# Fitting a minibinder to a GRF-type zinc finger protein

The target is a GRF-type zinc finger domain-containing protein from the Camelineae, a group of plants. The sequence used here may be just one domain of it.

Its binding site combines valine, isoleucine, leucine and phenylalanine side chains on loops and strands with a helical surface where hydrophobic and charged residues sit together.

Target sequence: MMAQRSLLGGDSRVDEKTASEGNEELDRMEIRMRMRYGENRRRDKGVPIACDCSAAVLVATSRDPNTRGKLYFSCPYEISDGPGRGCGFMRWWTVALCDEFEKIKEEKNEMKQDLDAAKKRIEAQEEKIFLMEEKFEALQKKYQSLNKYL

The binder is a 72-residue miniprotein with three helices.

Starting sequence: SEEEFERFADPVEEAFERLRRRQRGGGGRTPEELAENRRAAIEFRDALREFAENVDDSSESALDALPARFYR

In silico complex, binder last:
Amino acid sequence: MMAQRSLLGGDSRVDEKTASEGNEELDRMEIRMRMRYGENRRRDKGVPIACDCSAAVLVATSRDPNTRGKLYFSCPYEISDGPGRGCGFMRWWTVALCDEFEKIKEEKNEMKQDLDAAKKRIEAQEEKIFLMEEKFEALQKKYQSLNKYL
Amino acid sequence: SEEEFERFADPVEEAFERLRRRQRGGGGRTPEELAENRRAAIEFRDALREFAENVDDSSESALDALPARFYR
Repeated sequence: MMAQRSLLGGDSRVDEKTASEGNEELDRMEIRMRMRYGENRRRDKGVPIACDCSAAVLVATSRDPNTRGKLYFSCPYEISDGPGRGCGFMRWWTVALCDEFEKIKEEKNEMKQDLDAAKKRIEAQEEKIFLMEEKFEALQKKYQSLNKYL
Repeated sequence: SEEEFERFADPVEEAFERLRRRQRGGGGRTPEELAENRRAAIEFRDALREFAENVDDSSESALDALPARFYR
């Protein structure tokens, strides 16, 4: 949780390039871990559109010394108004990204299962059609053979 | 492929920057500004989903390259 903690005296204009480069690597590592180990699935997760106040989320950069420079989605009023913290909604962008990808992965798996089931039904119907065609062909030959004696 | 990654990653980066620009403007207070903020957030989510749907399953390496676009 961020934004609530005061940055004492040393509110830093630290080299933002260096912090950004460090955060990029940390985020890359976190994404790898989440994708590799299959984090617990959350029901209502992903990239947020609105906070609990129903206001559209904004992207902000953390000023907390422990997470300086990390990107997160937040209630707009918490960012712009300070004391009026809005609803307190916050989600790290890495968490949101990985959750959205997991949701898509689940959607793809469900579609694959549906496709496989449909393919099996089609194959069964094709087999039935093939057998019916064989029977029809045999009946036609029989009819043609009988026509010779009539 | 690298062309396929760029093709789908570029819209993600563009939508993300558009969303960040709205934060710098204070988010706005008029109904039109609030609606535009919501539209920008939706565009970002949709671009990200499009990227995830079209960039291949070996996407761990592709996902490794995506953070660089957010941290410029």

All structures and all shifts in binding described here come from computation, and none has been checked by experiment. Each design modifies the reference, meaning the best design so far, and its changes carry forward only if it becomes the new reference.

## Helix 2 and the neighbouring strand contacts

The first design combines Phe8Tyr, Leu34Asn, Glu53Leu and Ser58Asp. It is expected to be a stronger binder and becomes the reference. On helix 2, Asn34 hydrogen-bonds to the backbone of target Ala56, which leucine only grazed. Leu53 rests against target Ile104, replacing a negative charge near target Glu107. Binder positions 8 and 58 make no lasting contact. Either new interaction could help, but their effects cannot be separated.

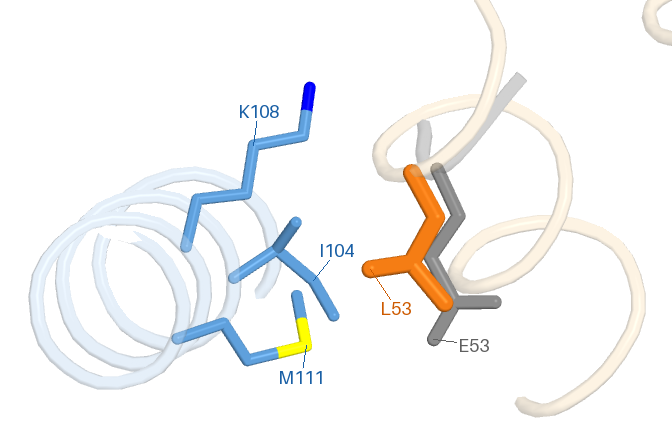
Glu53Leu, with the old side chain in gray, the new one in orange, and target Ile104, Lys108 and Met111 in blue. Each close-up shows one of several predicted models, with close polar atoms joined by dashes; a bond that most other predictions lack is treated as absent in the text.

Leu19Tyr, Asn34Asp and Ile42Glu are predicted to be tolerated, leaving the reference unchanged. On helix 1, Tyr19 turns glancing contacts into packing against target Val59 and Phe73, plus a hydrogen bond to the Val57 backbone. Asp34 and Glu42 keep their predecessors' contacts. Packing lost at binder Arg20, Ala41 and Phe44 may offset the gains.

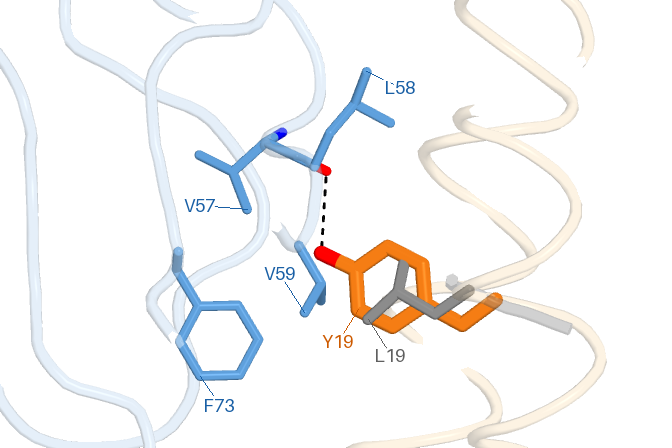
Leu19Tyr beside target Val57, Leu58, Val59 and Phe73.

With Gln23Ile, Arg45Trp and Leu53Val, the design is expected to be a weaker binder. Trp45 leaves target Ile49, reaches Met33 and Tyr37, and hydrogen-bonds to Glu100. Ile23 still touches target Ile79, but the shorter Val53 no longer covers target Ile104. Binder Arg49 also loses its salt bridge to target Glu100, a plausible part of the cost.

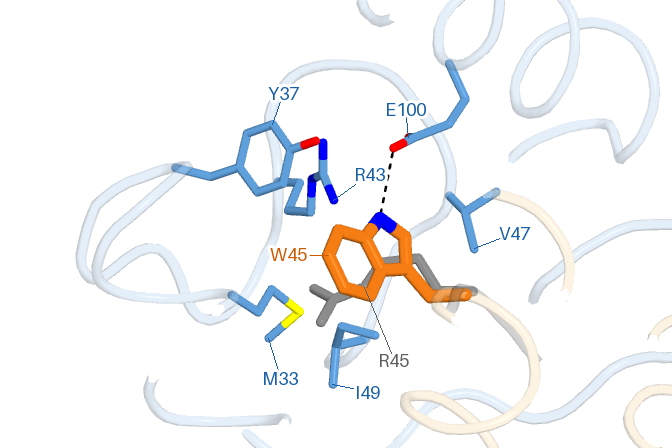
Arg45Trp among target Met33, Tyr37, Val47 and Glu100, with the old binder overlaid on the new pose.

Arg22Ile, Arg38Leu, Phe51Ile and Pro67Val together are predicted to be neutral. Leu38 extends arginine's contact with target Ile49 to Ala50 and Ala56, while Ile22 has no steady partner. Ile51 and Val67 still meet target Phe101 and Trp93, respectively, suggesting that these aromatic rings accept more than one hydrophobic shape.

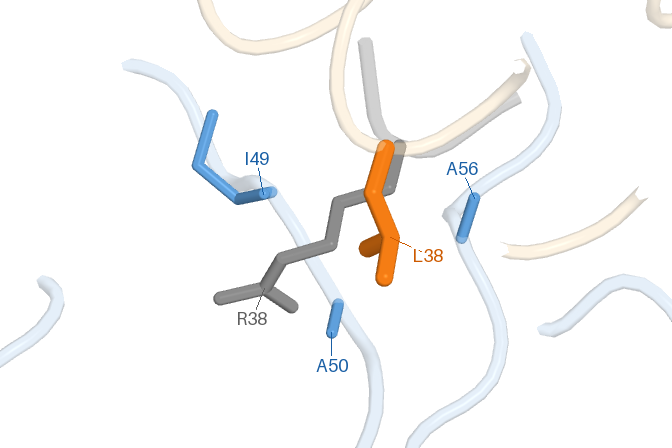
Arg38Leu next to target Ile49, Ala50 and Ala56.

## Charged residues and the target helix

The combination of Gln23Arg, Asn34Asp and Ile42Glu is predicted to be tolerated, without gain. Arg23 stays against target Ile79 but brings its positive charge near target Arg63. Asp34 preserves the bond to the target's Ala56 backbone, and Glu42 still lies against target Ile49, probably using the nonpolar stem of its side chain.

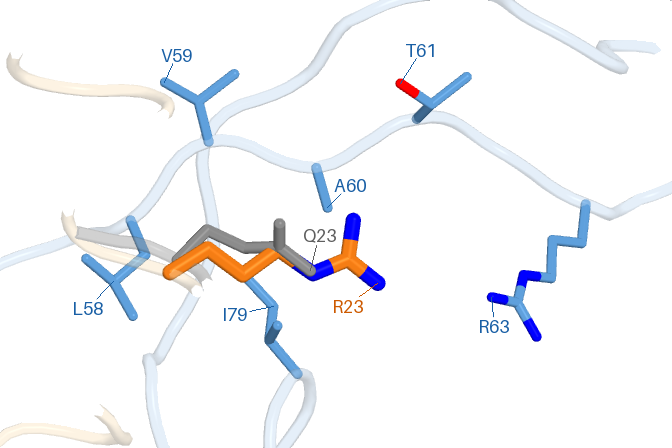
Gln23Arg near target Val59, Arg63 and Ile79, with the old binder superimposed on the new pose.

Pairing Arg29His with Arg49Glu is predicted to be damaging. In the binder loop, His29 trades a salt bridge with target Asp81 for contact with Tyr77 and a hydrogen bond to Ser80. Glu49 still touches target Ile104, but gives up salt bridges to Glu100 and Glu107 and puts a negative charge beside Glu100. That reversal is a likely cause, although it is not tested alone.

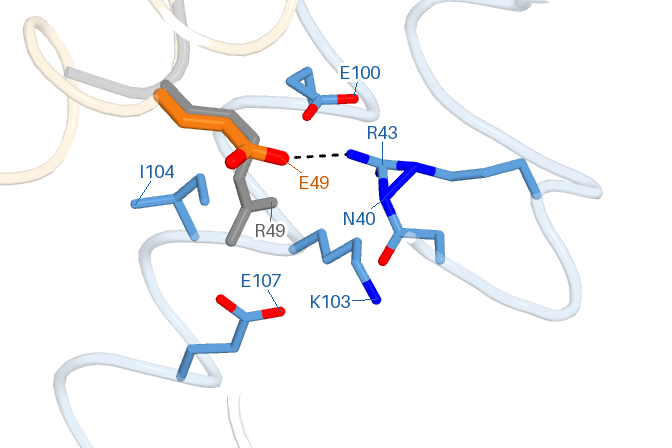
Arg49Glu facing target Glu100, Ile104 and Glu107.

A design carrying Arg22Ser, Phe44Pro, Leu48Asp and Leu66Phe is expected to be a far weaker binder. No reliable bound structure emerges, so only the old contacts offer clues. Binder Phe44 covers target Val47, Phe73 and Leu97, and Leu48 sits against target Leu97, Glu100 and Phe101, while Arg22 and Leu66 are peripheral. Proline probably disrupts helix 2, and aspartate would be costly to bury beside an acidic residue.

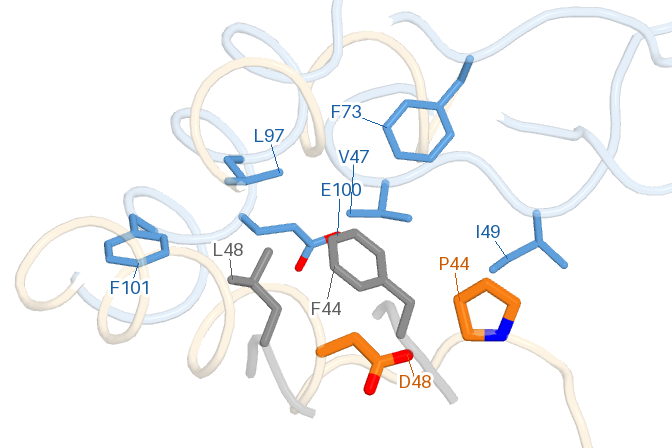
Leu48Asp and Phe44Pro placed on the earlier design's pose, with target Val47, Phe73, Leu97, Glu100 and Phe101.

## Around the target's Ile49 and Ala56

Ala41Leu with Pro67Asn is predicted to be advantageous, and both changes enter the reference. Alanine reached only target Ile49, whereas Leu41 also reaches Ala56 and Val57, apparently filling spare hydrophobic space. On helix 3, Asn67 replaces proline's packing against target Trp93 with a hydrogen bond. Binder Gln23 also gains bonds to the target backbone at Val57 and Val59, though binder Phe16 loses packing. Either change could be responsible.

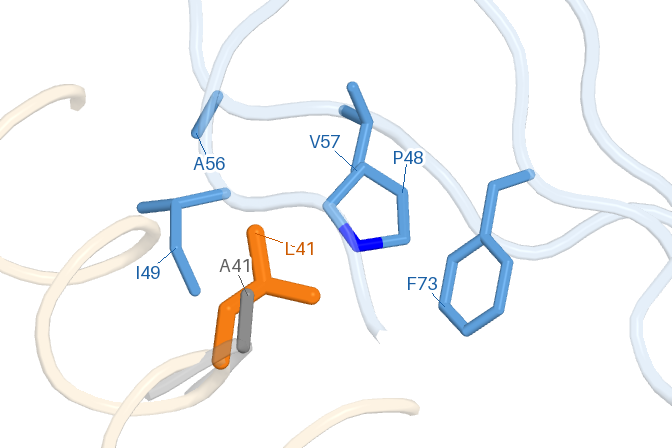
Ala41Leu with target Ile49, Ala56, Val57 and Phe73.

Asn37Arg and Arg45His are predicted to make little difference. Arg37 bonds to the backbone of target Ala56, which asparagine only brushed, and lies against Leu58 and Pro76. His45 keeps target Val47 and exchanges contact with Glu100 for hydrogen bonds to Tyr37 and Arg43. Hydrogen bonds lost at binder Gln23 and Arg29 may cancel the benefit.

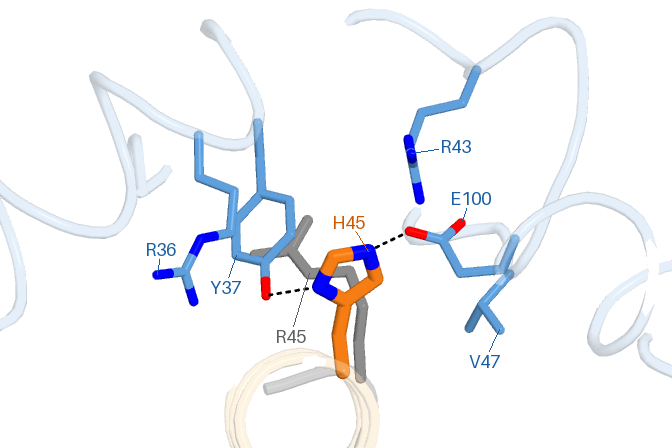
Arg45His near target Tyr37, Arg43, Val47 and Glu100, with the old binder overlaid on the new pose.

Next come Asn34Asp and Leu53Glu, which are predicted to be tolerated but are not kept. Asp34 holds the target backbone at Ala56 while releasing Ser54. Glu53, like leucine, touches target Ile104 and bonds through its own backbone to target Lys108. Restoring the starting glutamate at no evident cost suggests that leucine is not essential here.

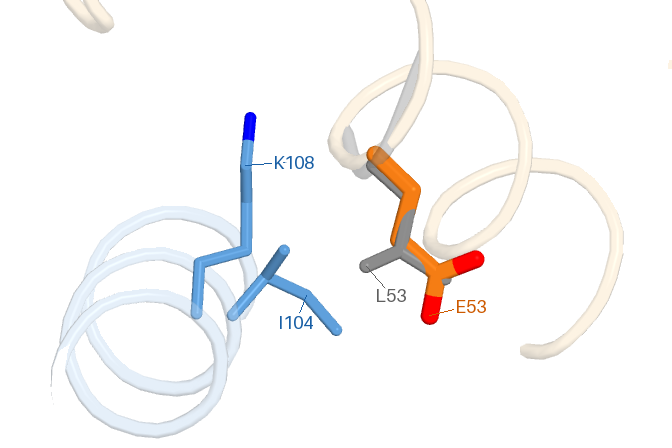
Leu53Glu beside target Ile104 and Lys108.

Pro11Arg, Arg38Ala and Ser61Asp yield what is expected to be a stronger binder, and it becomes the reference. Ala38 gives up most of arginine's contact with target Ile49 and Ala56, along with its bond to the Ser54 backbone. Binder positions 11 and 61 have no steady partners, and packing elsewhere shifts both ways. The contacts do not readily explain the gain, though removing a proline may stabilize helix 1.

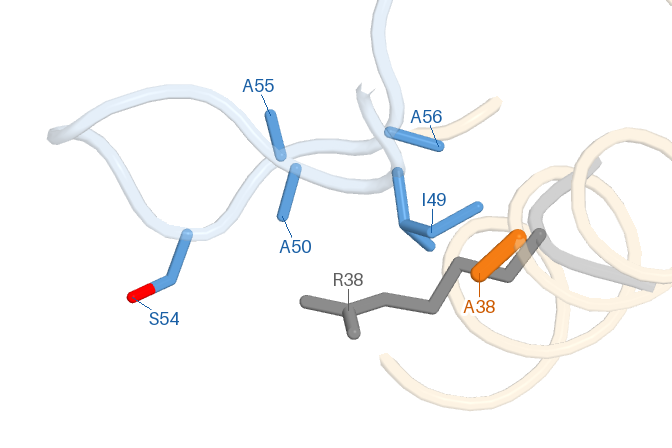
Arg38Ala alongside target Ile49, Ser54 and Ala56.

## The binder's loop and outer surface

Glu17Asp and Glu33Asp are predicted to be neutral. Each shortens an acidic side chain, on helix 1 and helix 2 respectively, and neither position engages the target steadily before or after.

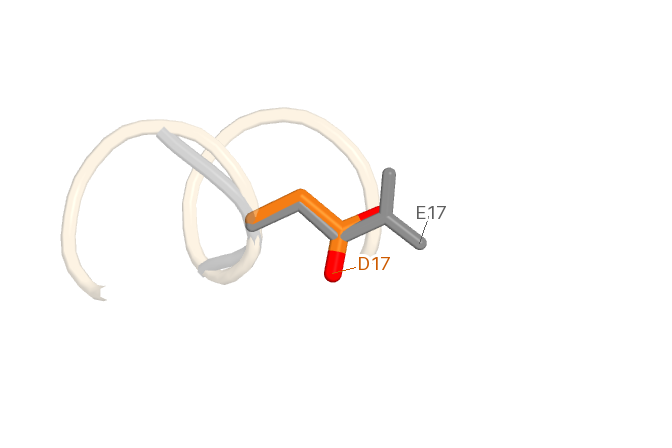
Glu17Asp, with the old binder overlaid on the new pose and no target residue near enough to draw.

The trio Gly27Pro, Glu33Asp and Ser59Glu is predicted to be tolerated, and the reference stands. Unlike glycine, Pro27 settles against target Pro76, Tyr77 and Ser80, while binder Arg29 loses its hold on target Tyr77, Ser80 and Asp81. One set of loop contacts seems to substitute for another. Glu59 reaches target Lys105, where serine had skimmed Phe101, and Asp33 stays out of contact.

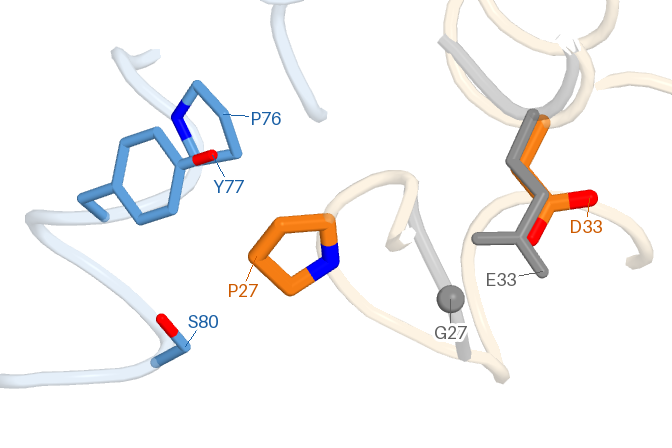
Gly27Pro and Glu33Asp with target Pro76, Tyr77 and Ser80, the old binder superimposed on the new pose.

## The binder's hydrophobic face

Leu19Phe, Gln23Trp, Leu48Tyr and Phe70Gln are predicted to be neutral overall, although the binder shifts position. Phe19 gains packing against target Leu58, Val59 and Phe73, while Trp23 loses glutamine's bond to the Val59 backbone. Tyr48 keeps leucine's partners and adds a bond to the backbone of target Leu97. Gln70 leaves target Trp93 for Ser6. The gains and losses appear to balance.

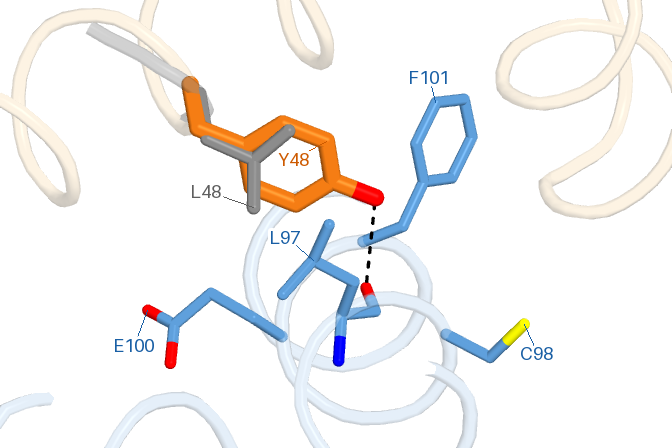
Leu48Tyr against target Leu97, Glu100 and Phe101, with the old binder overlaid on the new pose.

Together, Arg20Glu, Leu41Tyr and Leu66Met are predicted to be severely damaging. Tyr41 leaves target Ala56 but extends to Leu58 and Val59, bonding to the backbone at Val57 and Val59. Glu20 and Met66 have no stable partners. Meanwhile, binder Arg29 loses target Tyr77 and Ser80, and Arg49 loses its salt bridge to target Glu100. The larger ring may gain local contacts at the expense of the wider fit, though the other changes could contribute.

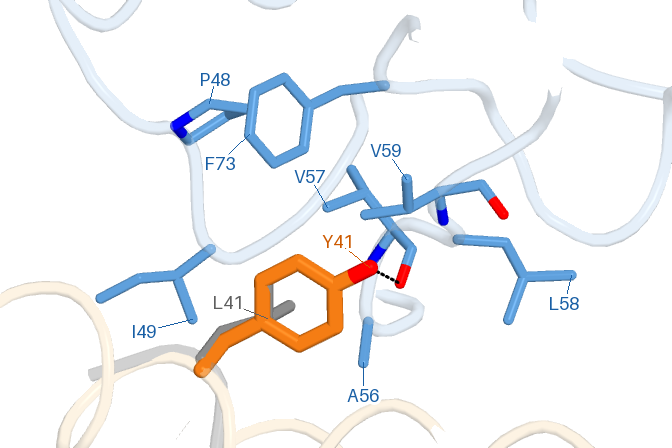
Leu41Tyr among target Ile49, Val57, Leu58, Val59 and Phe73.

Ile42Val and Phe51Tyr are predicted to be tolerated, with no advantage. Val42 still meets target Ile49 and Tyr51 still meets target Phe101, so these conservative swaps seem to do the same jobs.

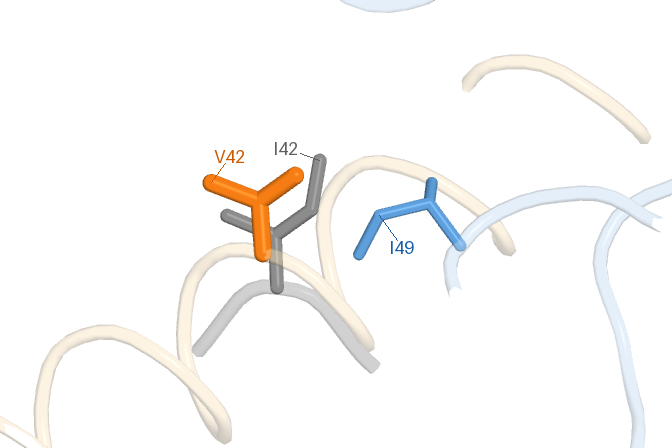
Ile42Val next to target Ile49.

## What this target wants from a binder

The best design overall is the reference formed by adding Pro11Arg, Arg38Ala and Ser61Asp. It also carries Phe8Tyr, Leu34Asn, Ala41Leu, Glu53Leu, Ser58Asp and Pro67Asn. Its interface is confidently modelled, and it is expected to be a far stronger binder than the starting design.

Final sequence: SEEEFERYADRVEEAFERLRRRQRGGGGRTPEENAENARALIEFRDALREFALNVDDDSEDALDALNARFYR

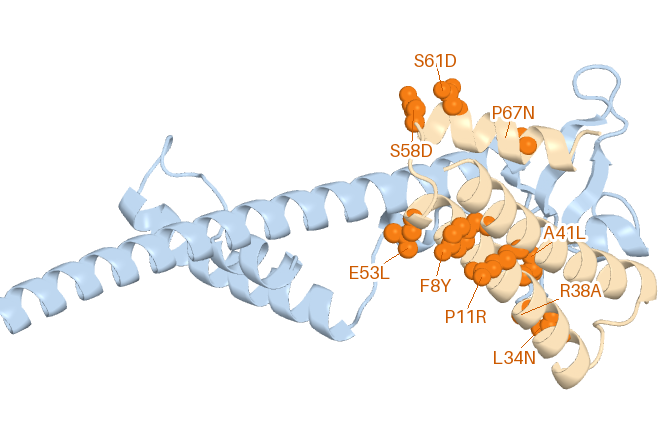
The whole final complex, with the target in pale blue, the binder in pale orange and side chains that differ from the start as orange spheres.

The predictions favor a hydrophobic face along binder helix 2. Leucine at 41 fits target Ile49, Ala56, Val57 and Phe73, and phenylalanine at 44 covers target Val47 and Trp93. Leucine or tyrosine at 48, a sizeable hydrophobic or aromatic residue at 51, and Ala52 meet the target helix around Phe101. Binder Leu63 extends this patch, while the rings of Phe16, Phe70 and Tyr71 gather around target Trp93.

Around that face, they favor polar side chains with specific partners: Gln23 and Asn34 or Asp34 for the target backbone, Asn67 for target Trp93, and Arg49 for target Glu100. That salt bridge is missing from every variant predicted to be weaker that still has a reliable structure. Binder positions 38, 42 and 53 appear more permissive.

Because the changes come in groups, the warnings are inferences. The predictions argue against proline at binder position 44, acidic residues at 48 or 49, tyrosine at 41 and tryptophan at 45. They favor extra bulk only where the rest of the interface can stay in place.